# An antibody against a manganese transport regulator

The binder, an antibody Fv, covers a surface toward the C-terminal end of a manganese transport regulator from the Terrabacteria group. This surface joins helical segments to a long stretch of loop, and it mixes charged side chains with nonpolar ones. The structures here are modeled, so every effect on binding is a prediction rather than a measurement.

Target sequence: MSKAALTDSIQDYLKGIYKLSAEGGVTSVSALARQQGVSPASASAMVKKLAALELADHQPYGGVVLTRSGEQVALEIIRHHRLLELYLAETLGVHVDDVHDEADRLEHVISEELEARIDRALGFPTHDPHGDPIPDAELRWPRSSALG

Starting design: VH: QVQLQQSDAELVKPGASVKISCKASGYTFKHPSIHWVKQKPEQGLEWIGYIELYYGTTKYNEKFKGKATLTADKSSSTAYMQLNSLTSEDSAVYFCKMIVPDYWGQGTTLTVSS VL: DIVMTQSQKFMSTSLGNRVSVTCKASQNIYKNLAWFQQKPGQSPKTLIYSASKRHSGVPDRFTGSGSGTDFTLTINNVQSEDLAEYFCQQEKKLPLTFGGGTKLEIK

Backbone model:
Amino acid sequence: MSKAALTDSIQDYLKGIYKLSAEGGVTSVSALARQQGVSPASASAMVKKLAALELADHQPYGGVVLTRSGEQVALEIIRHHRLLELYLAETLGVHVDDVHDEADRLEHVISEELEARIDRALGFPTHDPHGDPIPDAELRWPRSSALG
Amino acid sequence: QVQLQQSDAELVKPGASVKISCKASGYTFKHPSIHWVKQKPEQGLEWIGYIELYYGTTKYNEKFKGKATLTADKSSSTAYMQLNSLTSEDSAVYFCKMIVPDYWGQGTTLTVSS
Amino acid sequence: DIVMTQSQKFMSTSLGNRVSVTCKASQNIYKNLAWFQQKPGQSPKTLIYSASKRHSGVPDRFTGSGSGTDFTLTINNVQSEDLAEYFCQQEKKLPLTFGGGTKLEIK
């Protein structure tokens, strides 16, 4: 999935829906509005736009779910974000408390070539500087098959 | 200075299992990954997979799923590779390596013979 | 999987000559390519990473070039200690894959 045609705002919303759903909570327009720091009307308009792009679907009672395509975009952005955080912290010495904001700005614009080079430069990492898992190049979560 | 010390050569019978170790020291990267590579005599190299030492997360080459099992003991910075149901095709030198920083272990020769 | 091909299995040269070892990837790997040297009975040693960056301690007579699918390791002023097998590895994505190797002989 190429994200080059999607605005930063669309990408942020897709990432947001993914994260809310992964936490086991109800993914609703109102929860998304709070998360994104926007009015419920703005969040509703964006969800409608995501649905028209076939990246999300409406659910009853204000619910929102990602399509398979929307999930892939969200995972790509999460991967960009977490790779960038680790690169900034480990390679460039940016303090761990400061990497998030930089990664938020950069996650939308890095090329696939740069992503691959960062991934290799970090040794194909599985976790970011906060201990959060990083999706791999196939957008799969790291799994422990070793049971200790 | 990074060092990767592998266990000694093994001579085993077909059908058995073997466990090869790779002890890492001298690294500064917080969460290093240990990669495993197979080299048969007069043949190329094949990547088996890796394990991240701190979290124990693994990735495998599909070709080696079921053959190889990667584990780690983070308290001793040691990675292990178990090879199951050994056949003569498993006779090879097995290397561990880190990519960041780039270092290779000395290799462990496995001979599977009746 | 990304297939890495080294078309020359063996090469022979004389001291002081220039030799080039080639490697072709089955798909674009950008510059995510490493070169290794392996002497008989030893572990591989990294020469080049990121297609053109020399690893620490590697003499400057070893140079790497290329991007995308076509890569070259050039050894200038070949020395007797350069008797070894040379292989490439793509580092773009898992599974990591290696070329078949090129054995360099020195007359």
């Amino acid at each position: 999935m190429s994200k080059a045609a999607l605005t930063d705002s669309i990408q942020d919303y897709l990432k947001g829906i993914y994260k809310l759903s992964a936490e086991g909570g109800v993914t609703s327009v109102s929860a998304l509005a709070r998360q994104q720091g926007v009015s419920p009307a703005s969040a509703s308009a964006m969800v409608k736009k995501l649905a028209a792009l076939e990246l999300a679907d409406h659910q009853p009672y204000g619910g929102v779910v990602l399509t398979r395509s929307g999930e892939q975009v969200a995972l790509e952005i999460i991967r960009h974000h977490r790779l960038l955080e680790l690169y900034l912290a480990e390679t460039l010495g940016v303090h761990v408390d400061d990497v998030h904001d930089e990664a938020d700005r950069l996650e939308h614009v890095i090329s696939e070539e740069l992503e691959a080079r960062i991934d290799r430069a970090l040794g194909f990492p599985t976790h970011d500087p906060h201990g959060d898992p990083i999706p791999d190049a196939e957008l799969r979560w790291p799994r422990s098959s070793a049971l200790g | 200075q990074v060092q990767l010390q592998q266990s000694d050569a093994e001579l085993v019978k077909p059908g058995a299992s073997v466990k090869i170790s790779c002890k890492a020291s001298g690294y500064t990267f917080k969460h290093p990954s240990i990669h495993w590579v197979k080299q048969k005599p007069e043949q190329g190299l094949e990547w088996i997979g890796y394990i991240e030492l701190y979290y124990g997360t693994t990735k495998y080459n599909e070709k080696f799923k079921g053959k190889a099992t990667l584990t780690a003991d983070k308290s001793s910075s040691t990675a292990y590779m178990q090879l199951n149901s050994l056949t003569s095709e498993d006779s090879a030198v097995y290397f561990c390596k880190m990519i960041v920083p780039d270092y290779w272990g000395q290799g462990t020769t496995l001979t599977v013979s009746s | 999987d990304i297939v890495m091909t080294q078309s020359q299995k063996f090469m022979s040269t004389s001291l002081g000559n220039r030799v080039s070892v080639t490697c072709k990837a089955s798909q674009n790997i950008y510059k995510n390519l490493a070169w290794f040297q392996q002497k008989p009975g030893q572990s591989p040693k990294t020469l080049i990473y990121s297609a053109s960056k020399r690893h620490s301690g590697v003499p400057d007579r070893f140079t790497g070039s290329g991007s995308g699918t076509d890569f070259t390791l050039t050894i200038n002023n070949v020395q007797s200690e350069d008797l070894a097998e040379y292989f490439c590895q793509q580092e773009k994505k898992l599974p990591l894959t290696f070329g078949g190797g090129t054995k360099l002989e020195i007359k």

Residues are numbered sequentially along each chain. Antibody residues are marked heavy or light, and all others belong to the target. Each step is compared with the parent sequence, the best design so far.

## 1. Heavy Phe29Tyr

Heavy Phe29Tyr, in CDR-H1, is disfavored by the calculation. The phenylalanine only grazes Glu90 and Leu122, and adding a hydroxyl leaves the complex without a reliable modeled pose. Such light contacts do not explain the loss. The parent sequence stays.

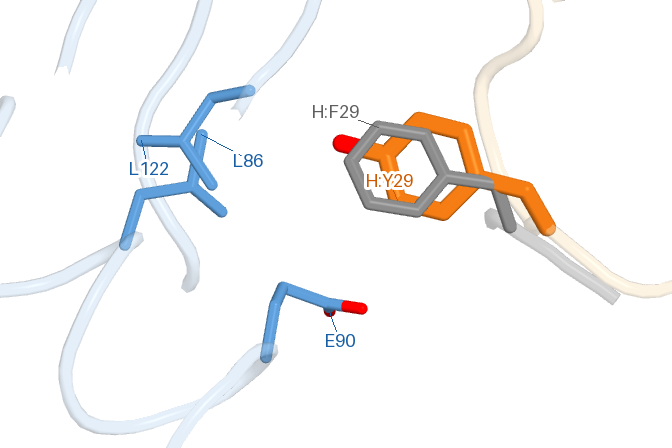
Heavy Phe29Tyr near Leu86, Glu90 and Leu122, with the old side chain gray, the new one orange and target residues blue. The close-ups each come from a single predicted structure, whose polar contacts are dashed; the text counts only contacts that most of the models share.

## 2. Light Lys93Ile

With light Lys93Ile, in CDR-L3, predicted binding is essentially unchanged. The lysine forms a salt bridge with Glu138, whereas isoleucine merely brushes Ala137. The ion pair seems to contribute little, as often happens when water competes for the charges. The substitution is not kept.

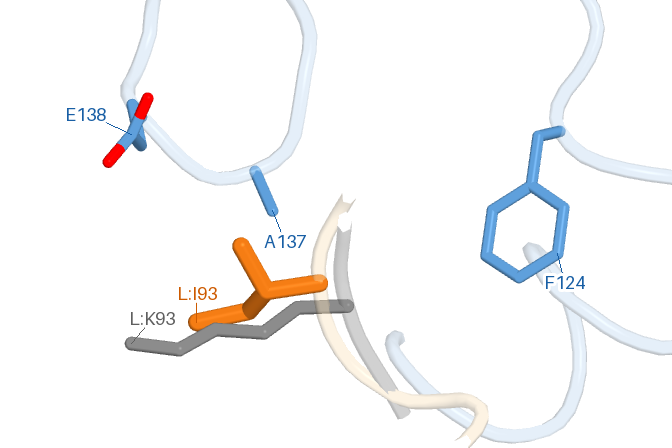
Light Lys93Ile with Phe124, Ala137 and Glu138.

## 3. Light Tyr30Leu

Light Tyr30Leu, in CDR-L1, is expected to reduce affinity greatly. The tyrosine lies against the helical residues Glu112 and Glu113, while the leucine variant cannot be placed with confidence. A short, branched side chain may be a poor replacement for a broad ring. The parent sequence is retained.

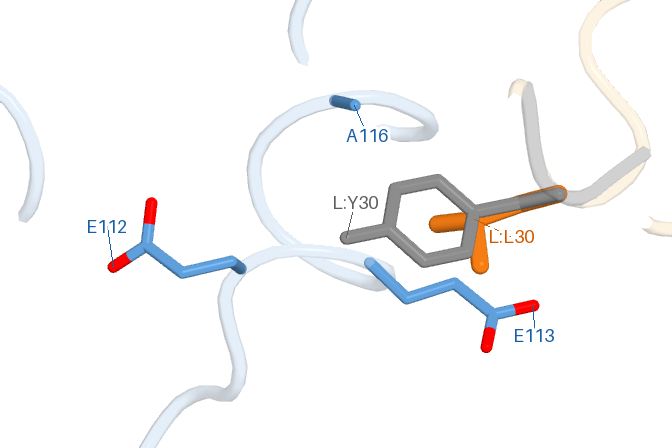
Light Tyr30Leu laid onto the parent pose, beside Glu112, Glu113 and Ala116.

## 4. Light Asn32Leu

Predicted binding is greatly improved by light Asn32Leu, in CDR-L1. Asparagine hardly reaches Ala116 and Arg117, but leucine packs against both and against Arg120. Arginine has a hydrocarbon stem beneath its charged tip, so these residues plausibly offer a nonpolar patch. Although light Tyr30 loses its contact with Glu112, the variant becomes the parent sequence.

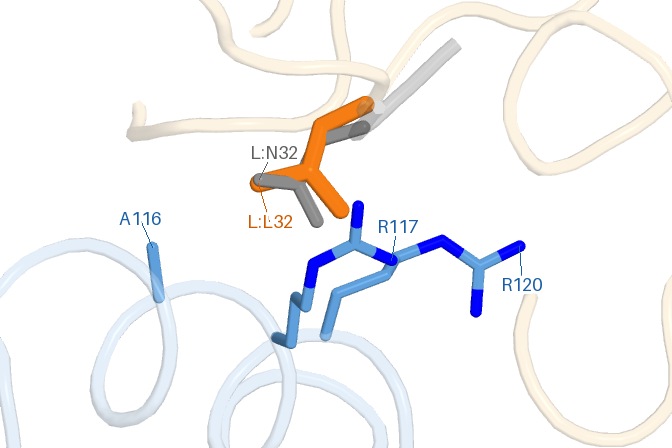
Light Asn32Leu with Ala116, Arg117 and Arg120.

## 5. Light Leu32Trp

The calculation strongly disfavors light Leu32Trp. Leucine sits against Ala116, Arg117 and Arg120, whereas tryptophan yields no dependable pose. The indole is probably too large for the space, which suggests that size matters alongside hydrophobicity. Leucine remains.

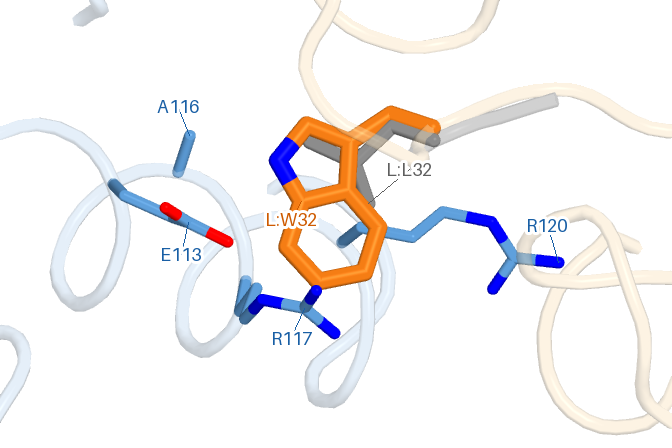
Light Leu32Trp laid onto the parent pose, beside Glu113, Ala116, Arg117 and Arg120.

## 6. Heavy Thr57Ser

Heavy Thr57Ser, in CDR-H2, leaves predicted binding about the same. Threonine hydrogen-bonds to Thr126 and packs against it, His127, Pro142 and Arg143. Serine, a methyl group smaller, keeps only the packing on Thr126, so the other contacts appear dispensable. The parent sequence is unchanged.

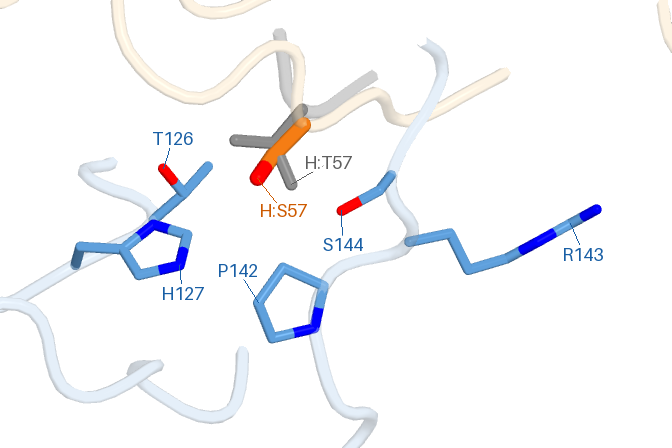
Heavy Thr57Ser with Thr126, His127, Pro142 and Arg143.

## 7. Heavy Phe29Tyr, Glu52Gln and Thr57Ser

Together, heavy Phe29Tyr, Glu52Gln and Thr57Ser have little effect on predicted binding. Heavy Phe29 rests on Glu90 in this parent, while tyrosine only skims Glu90 and Leu122. Heavy position 52, in CDR-H2, stays at the fringe of Thr126 with or without its charge, and heavy Ser57 again keeps just its packing on Thr126. Individual effects could offset one another, and none of the substitutions is kept.

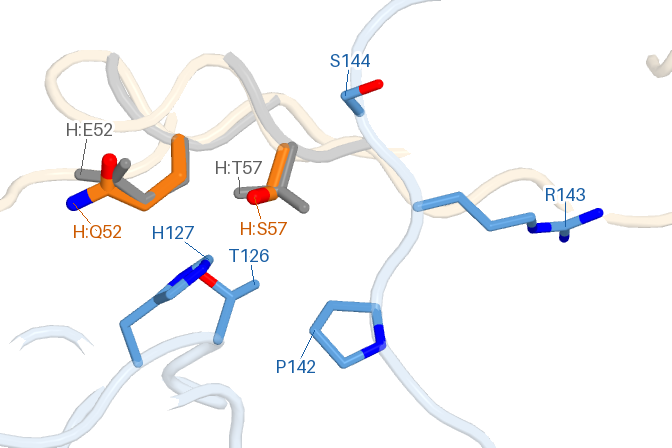
Heavy Thr57Ser and Glu52Gln, with Thr126, His127, Pro142 and Arg143.

## 8. Heavy Thr57Ser, heavy Asp102Tyr and light Lys93Ile

The combination of heavy Thr57Ser, heavy Asp102Tyr and light Lys93Ile is expected to enhance affinity. In CDR-H3, heavy Asp102 pairs with Arg120 in the starting design but scarcely meets it in this parent. Tyrosine both hydrogen-bonds to that arginine and packs against it. Nearby, heavy Ile99 gains a backbone hydrogen bond to Arg120 and packing on Gly123.

Heavy Ser57 holds Thr126, this time with the hydrogen bond, while light Ile93 gives up the Glu138 salt bridge. Those substitutions are neutral alone in earlier steps, making the tyrosine a plausible contributor, but its effect is not isolated. All three enter the parent sequence.

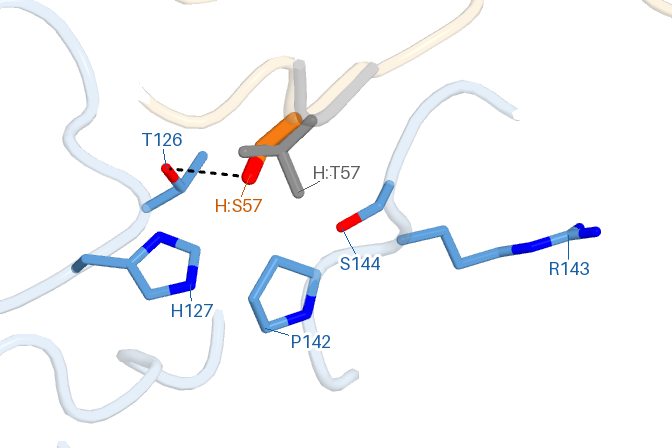
Heavy Thr57Ser with Thr126, His127, Pro142 and Arg143.

## 9. Heavy Phe29Tyr

In the new parent sequence, heavy Phe29Tyr reduces predicted binding. The faint contacts with Glu90 and Leu122 disappear. Heavy Ile99 loses its Arg120 hydrogen bond and Gly123 contact, and heavy Tyr102 stops packing on Arg120. In exchange, heavy Val100 meets Ala121 and light Ser50 hydrogen-bonds to Arg120. The effect may be indirect and dependent on context, given the neutral combination in step 7. Phenylalanine stays.

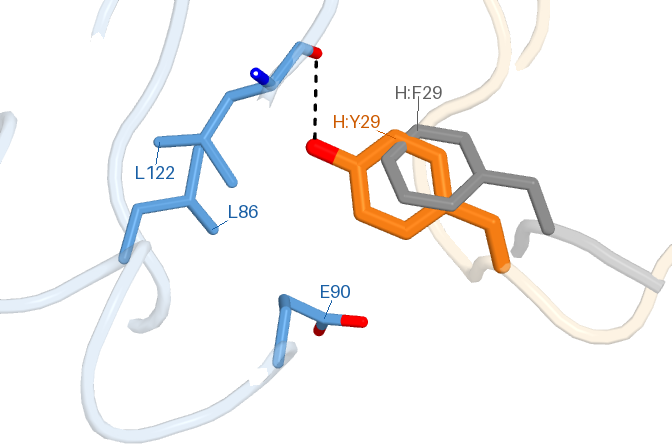
Heavy Phe29Tyr near Leu86, Glu90 and Leu122.

## 10. Light Tyr30Met

Light Tyr30Met is strongly disfavored by the calculation. Tyrosine packs on Glu113 and Ala116, whereas methionine lies against Glu112 and Glu113. Heavy Ile99 also loses its hold on Gly123 and its hydrogen bond to Arg120. Since leucine fares poorly too, the rigid ring or its hydroxyl may help seat the antibody on the helix. Tyrosine is retained.

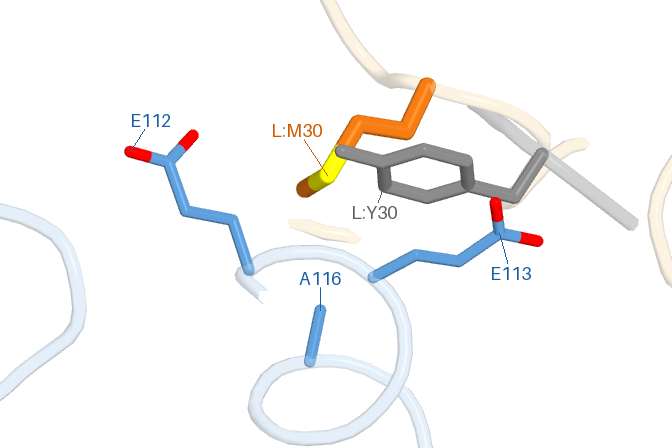
Light Tyr30Met with Glu112, Glu113 and Ala116.

## 11. Heavy Tyr55Leu

Predicted binding falls sharply with heavy Tyr55Leu, in CDR-H2. The ring rests on His127 and Gly131, but leucine makes no lasting contact and the pose shifts. Heavy Tyr50 comes away from Thr126, and heavy Ile99 loses its Arg120 hydrogen bond and Gly123 contact, although heavy Val100 now reaches Arg120. A flat ring probably anchors this loop in a way leucine cannot. The substitution is dropped.

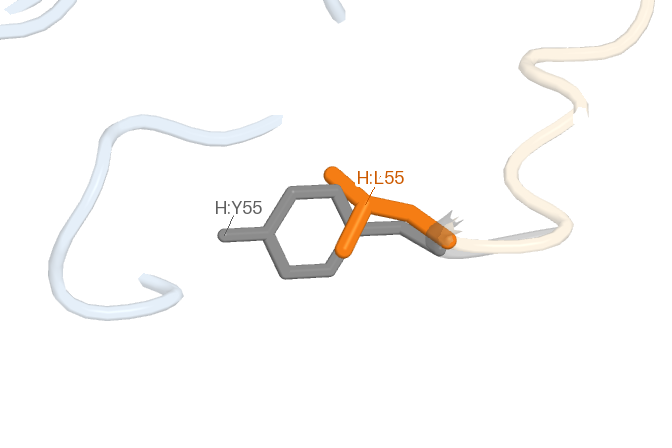
Heavy Tyr55Leu with the old binder laid onto the new pose and no target residue close enough to draw.

## 12. Light Glu91Val

Light Glu91Val, in CDR-L3, is expected to reduce affinity. Glutamate both packs against Arg120 and forms a salt bridge with it, while valine preserves only the packing. A new backbone hydrogen bond between heavy Gly56 and Ser145 does not make up the difference. Unlike the Glu138 pair, this salt bridge seems valuable, and glutamate stays.

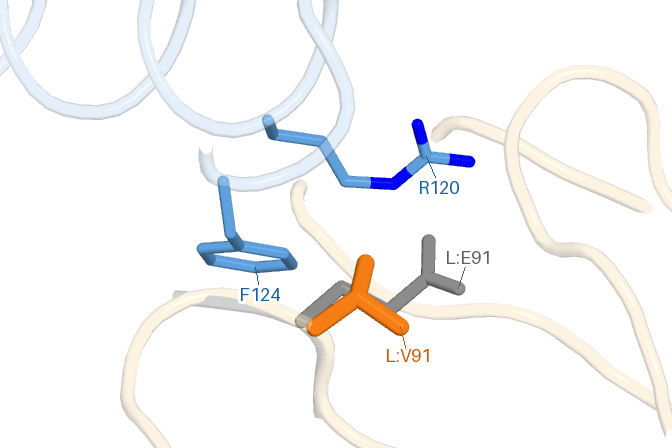
Light Glu91Val with Arg120 and Phe124.

## 13. Light Lys31Gly, Glu91Ile and Ile93Met

The calculation disfavors light Lys31Gly, Glu91Ile and Ile93Met together. Light position 31, in CDR-L1, grazes Arg117 before and after, and light Met93 just reaches Phe124 where isoleucine has no steady partner. Light Ile91 packs on Arg120 without the salt bridge. Heavy Ile99 loses both its packing and its hydrogen bond to that arginine, while heavy Gly56 again bonds to Ser145. The result is consistent with a need for the acid, though the causes cannot be separated. The parent sequence stands.

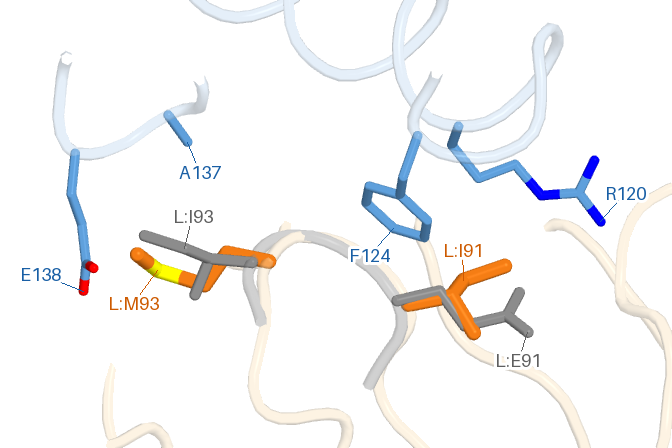
Light Glu91Ile and Ile93Met with Arg120, Phe124, Ala137 and Glu138.

## 14. Heavy Ser33Pro

With heavy Ser33Pro, in CDR-H1, predicted binding is reduced. Serine brushes Gly123, and proline lightly meets both Gly123 and Phe124, but heavy Tyr50 loses its packing on Phe124. Proline restricts the backbone and lacks an amide hydrogen, so it may disturb its neighbors. Serine is kept.

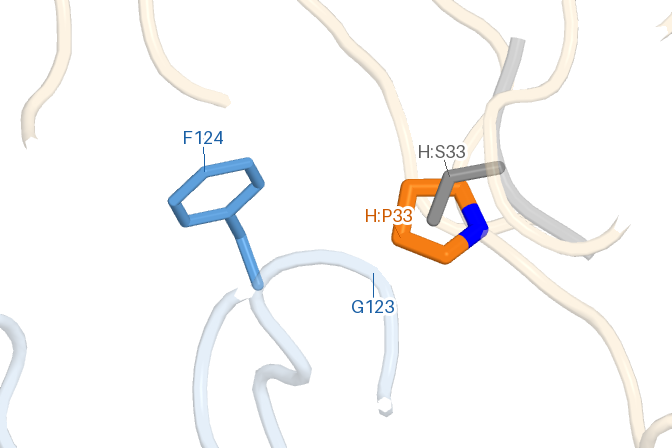
Heavy Ser33Pro with Gly123 and Phe124.

## 15. Heavy Pro32Gln

Heavy Pro32Gln, in CDR-H1, is favored by the calculation. Neither side chain has a steady contact with the target, so direct interactions do not explain the gain. The adjacent heavy His31 now packs on Leu86, while heavy Tyr102 loses its packing on Arg120. Removing proline may free the loop to settle against the target. This variant becomes the parent sequence.

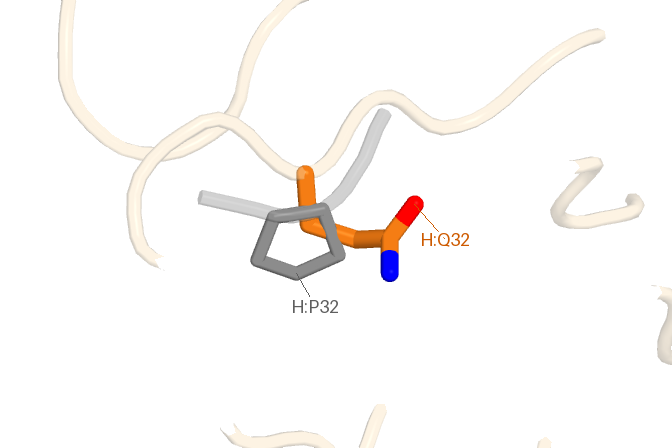
Heavy Pro32Gln, with no target residue close enough to draw.

## 16. Light Leu32Asn

The reversion light Leu32Asn is expected to reduce affinity greatly. Asparagine hydrogen-bonds to the backbone of Ala116 but gives up leucine's packing on Ala116, Arg117 and Arg120. As in step 4, nonpolar coverage appears to be worth more here than a polar contact. Leucine is retained.

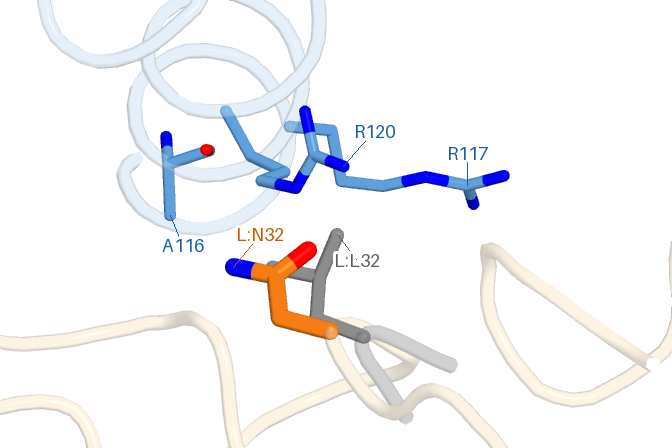
Light Leu32Asn with Ala116, Arg117 and Arg120.

## The resulting design

The best design overall comes from step 15 and carries heavy Pro32Gln, Thr57Ser and Asp102Tyr with light Asn32Leu and Lys93Ile. Its predicted binding is greatly improved over the start, and its interface is modeled with confidence.

Final design: VH: QVQLQQSDAELVKPGASVKISCKASGYTFKHQSIHWVKQKPEQGLEWIGYIELYYGSTKYNEKFKGKATLTADKSSSTAYMQLNSLTSEDSAVYFCKMIVPYYWGQGTTLTVSS VL: DIVMTQSQKFMSTSLGNRVSVTCKASQNIYKLLAWFQQKPGQSPKTLIYSASKRHSGVPDRFTGSGSGTDFTLTINNVQSEDLAEYFCQQEKILPLTFGGGTKLEIK

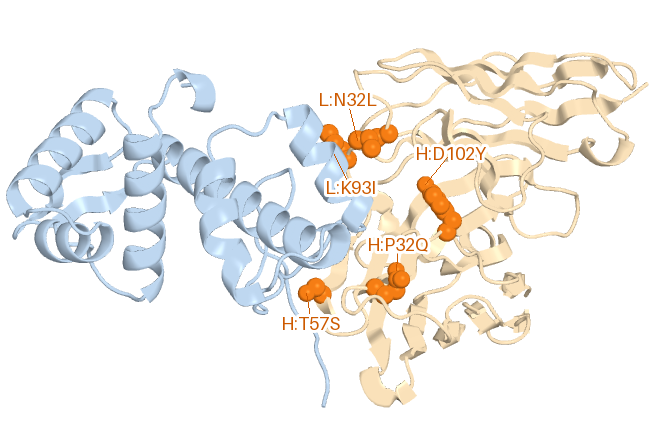
The final complex, with the target pale blue, the binder pale orange and side chains that differ from the start as orange spheres.

## What this target wants from a binder

On the helix, the predictions favor surrounding Arg120 with both nonpolar packing and an opposite charge. That means a medium-sized hydrophobic side chain such as leucine at light 32 and glutamate at light 91. Heavy Ile99 and Tyr102 add hydrogen bonds to the same arginine, though their separate contributions are untested. Light 30 is best served by tyrosine, lying across Glu113 and Ala116.

Along the target's loop, the predictions favor tyrosine at heavy 55, against His127 and Gly131. Phe124 is enclosed by heavy Tyr50 and Ile99 and light Leu94 and Leu96, while heavy Gly56 and Thr58 make backbone hydrogen bonds and heavy Lys59 pairs with Asp136. These contacts persist in the final model or arise along the way, but none of these residues is varied. Heavy 57 accepts serine or threonine, and light 93 needs no charge.

The calculations argue against tryptophan or asparagine at light 32, aliphatic replacements for the tyrosines at light 30 and heavy 55, and loss of the acid at light 91. In CDR-H1, they favor keeping heavy Phe29 and avoiding proline at heavy 32 and 33.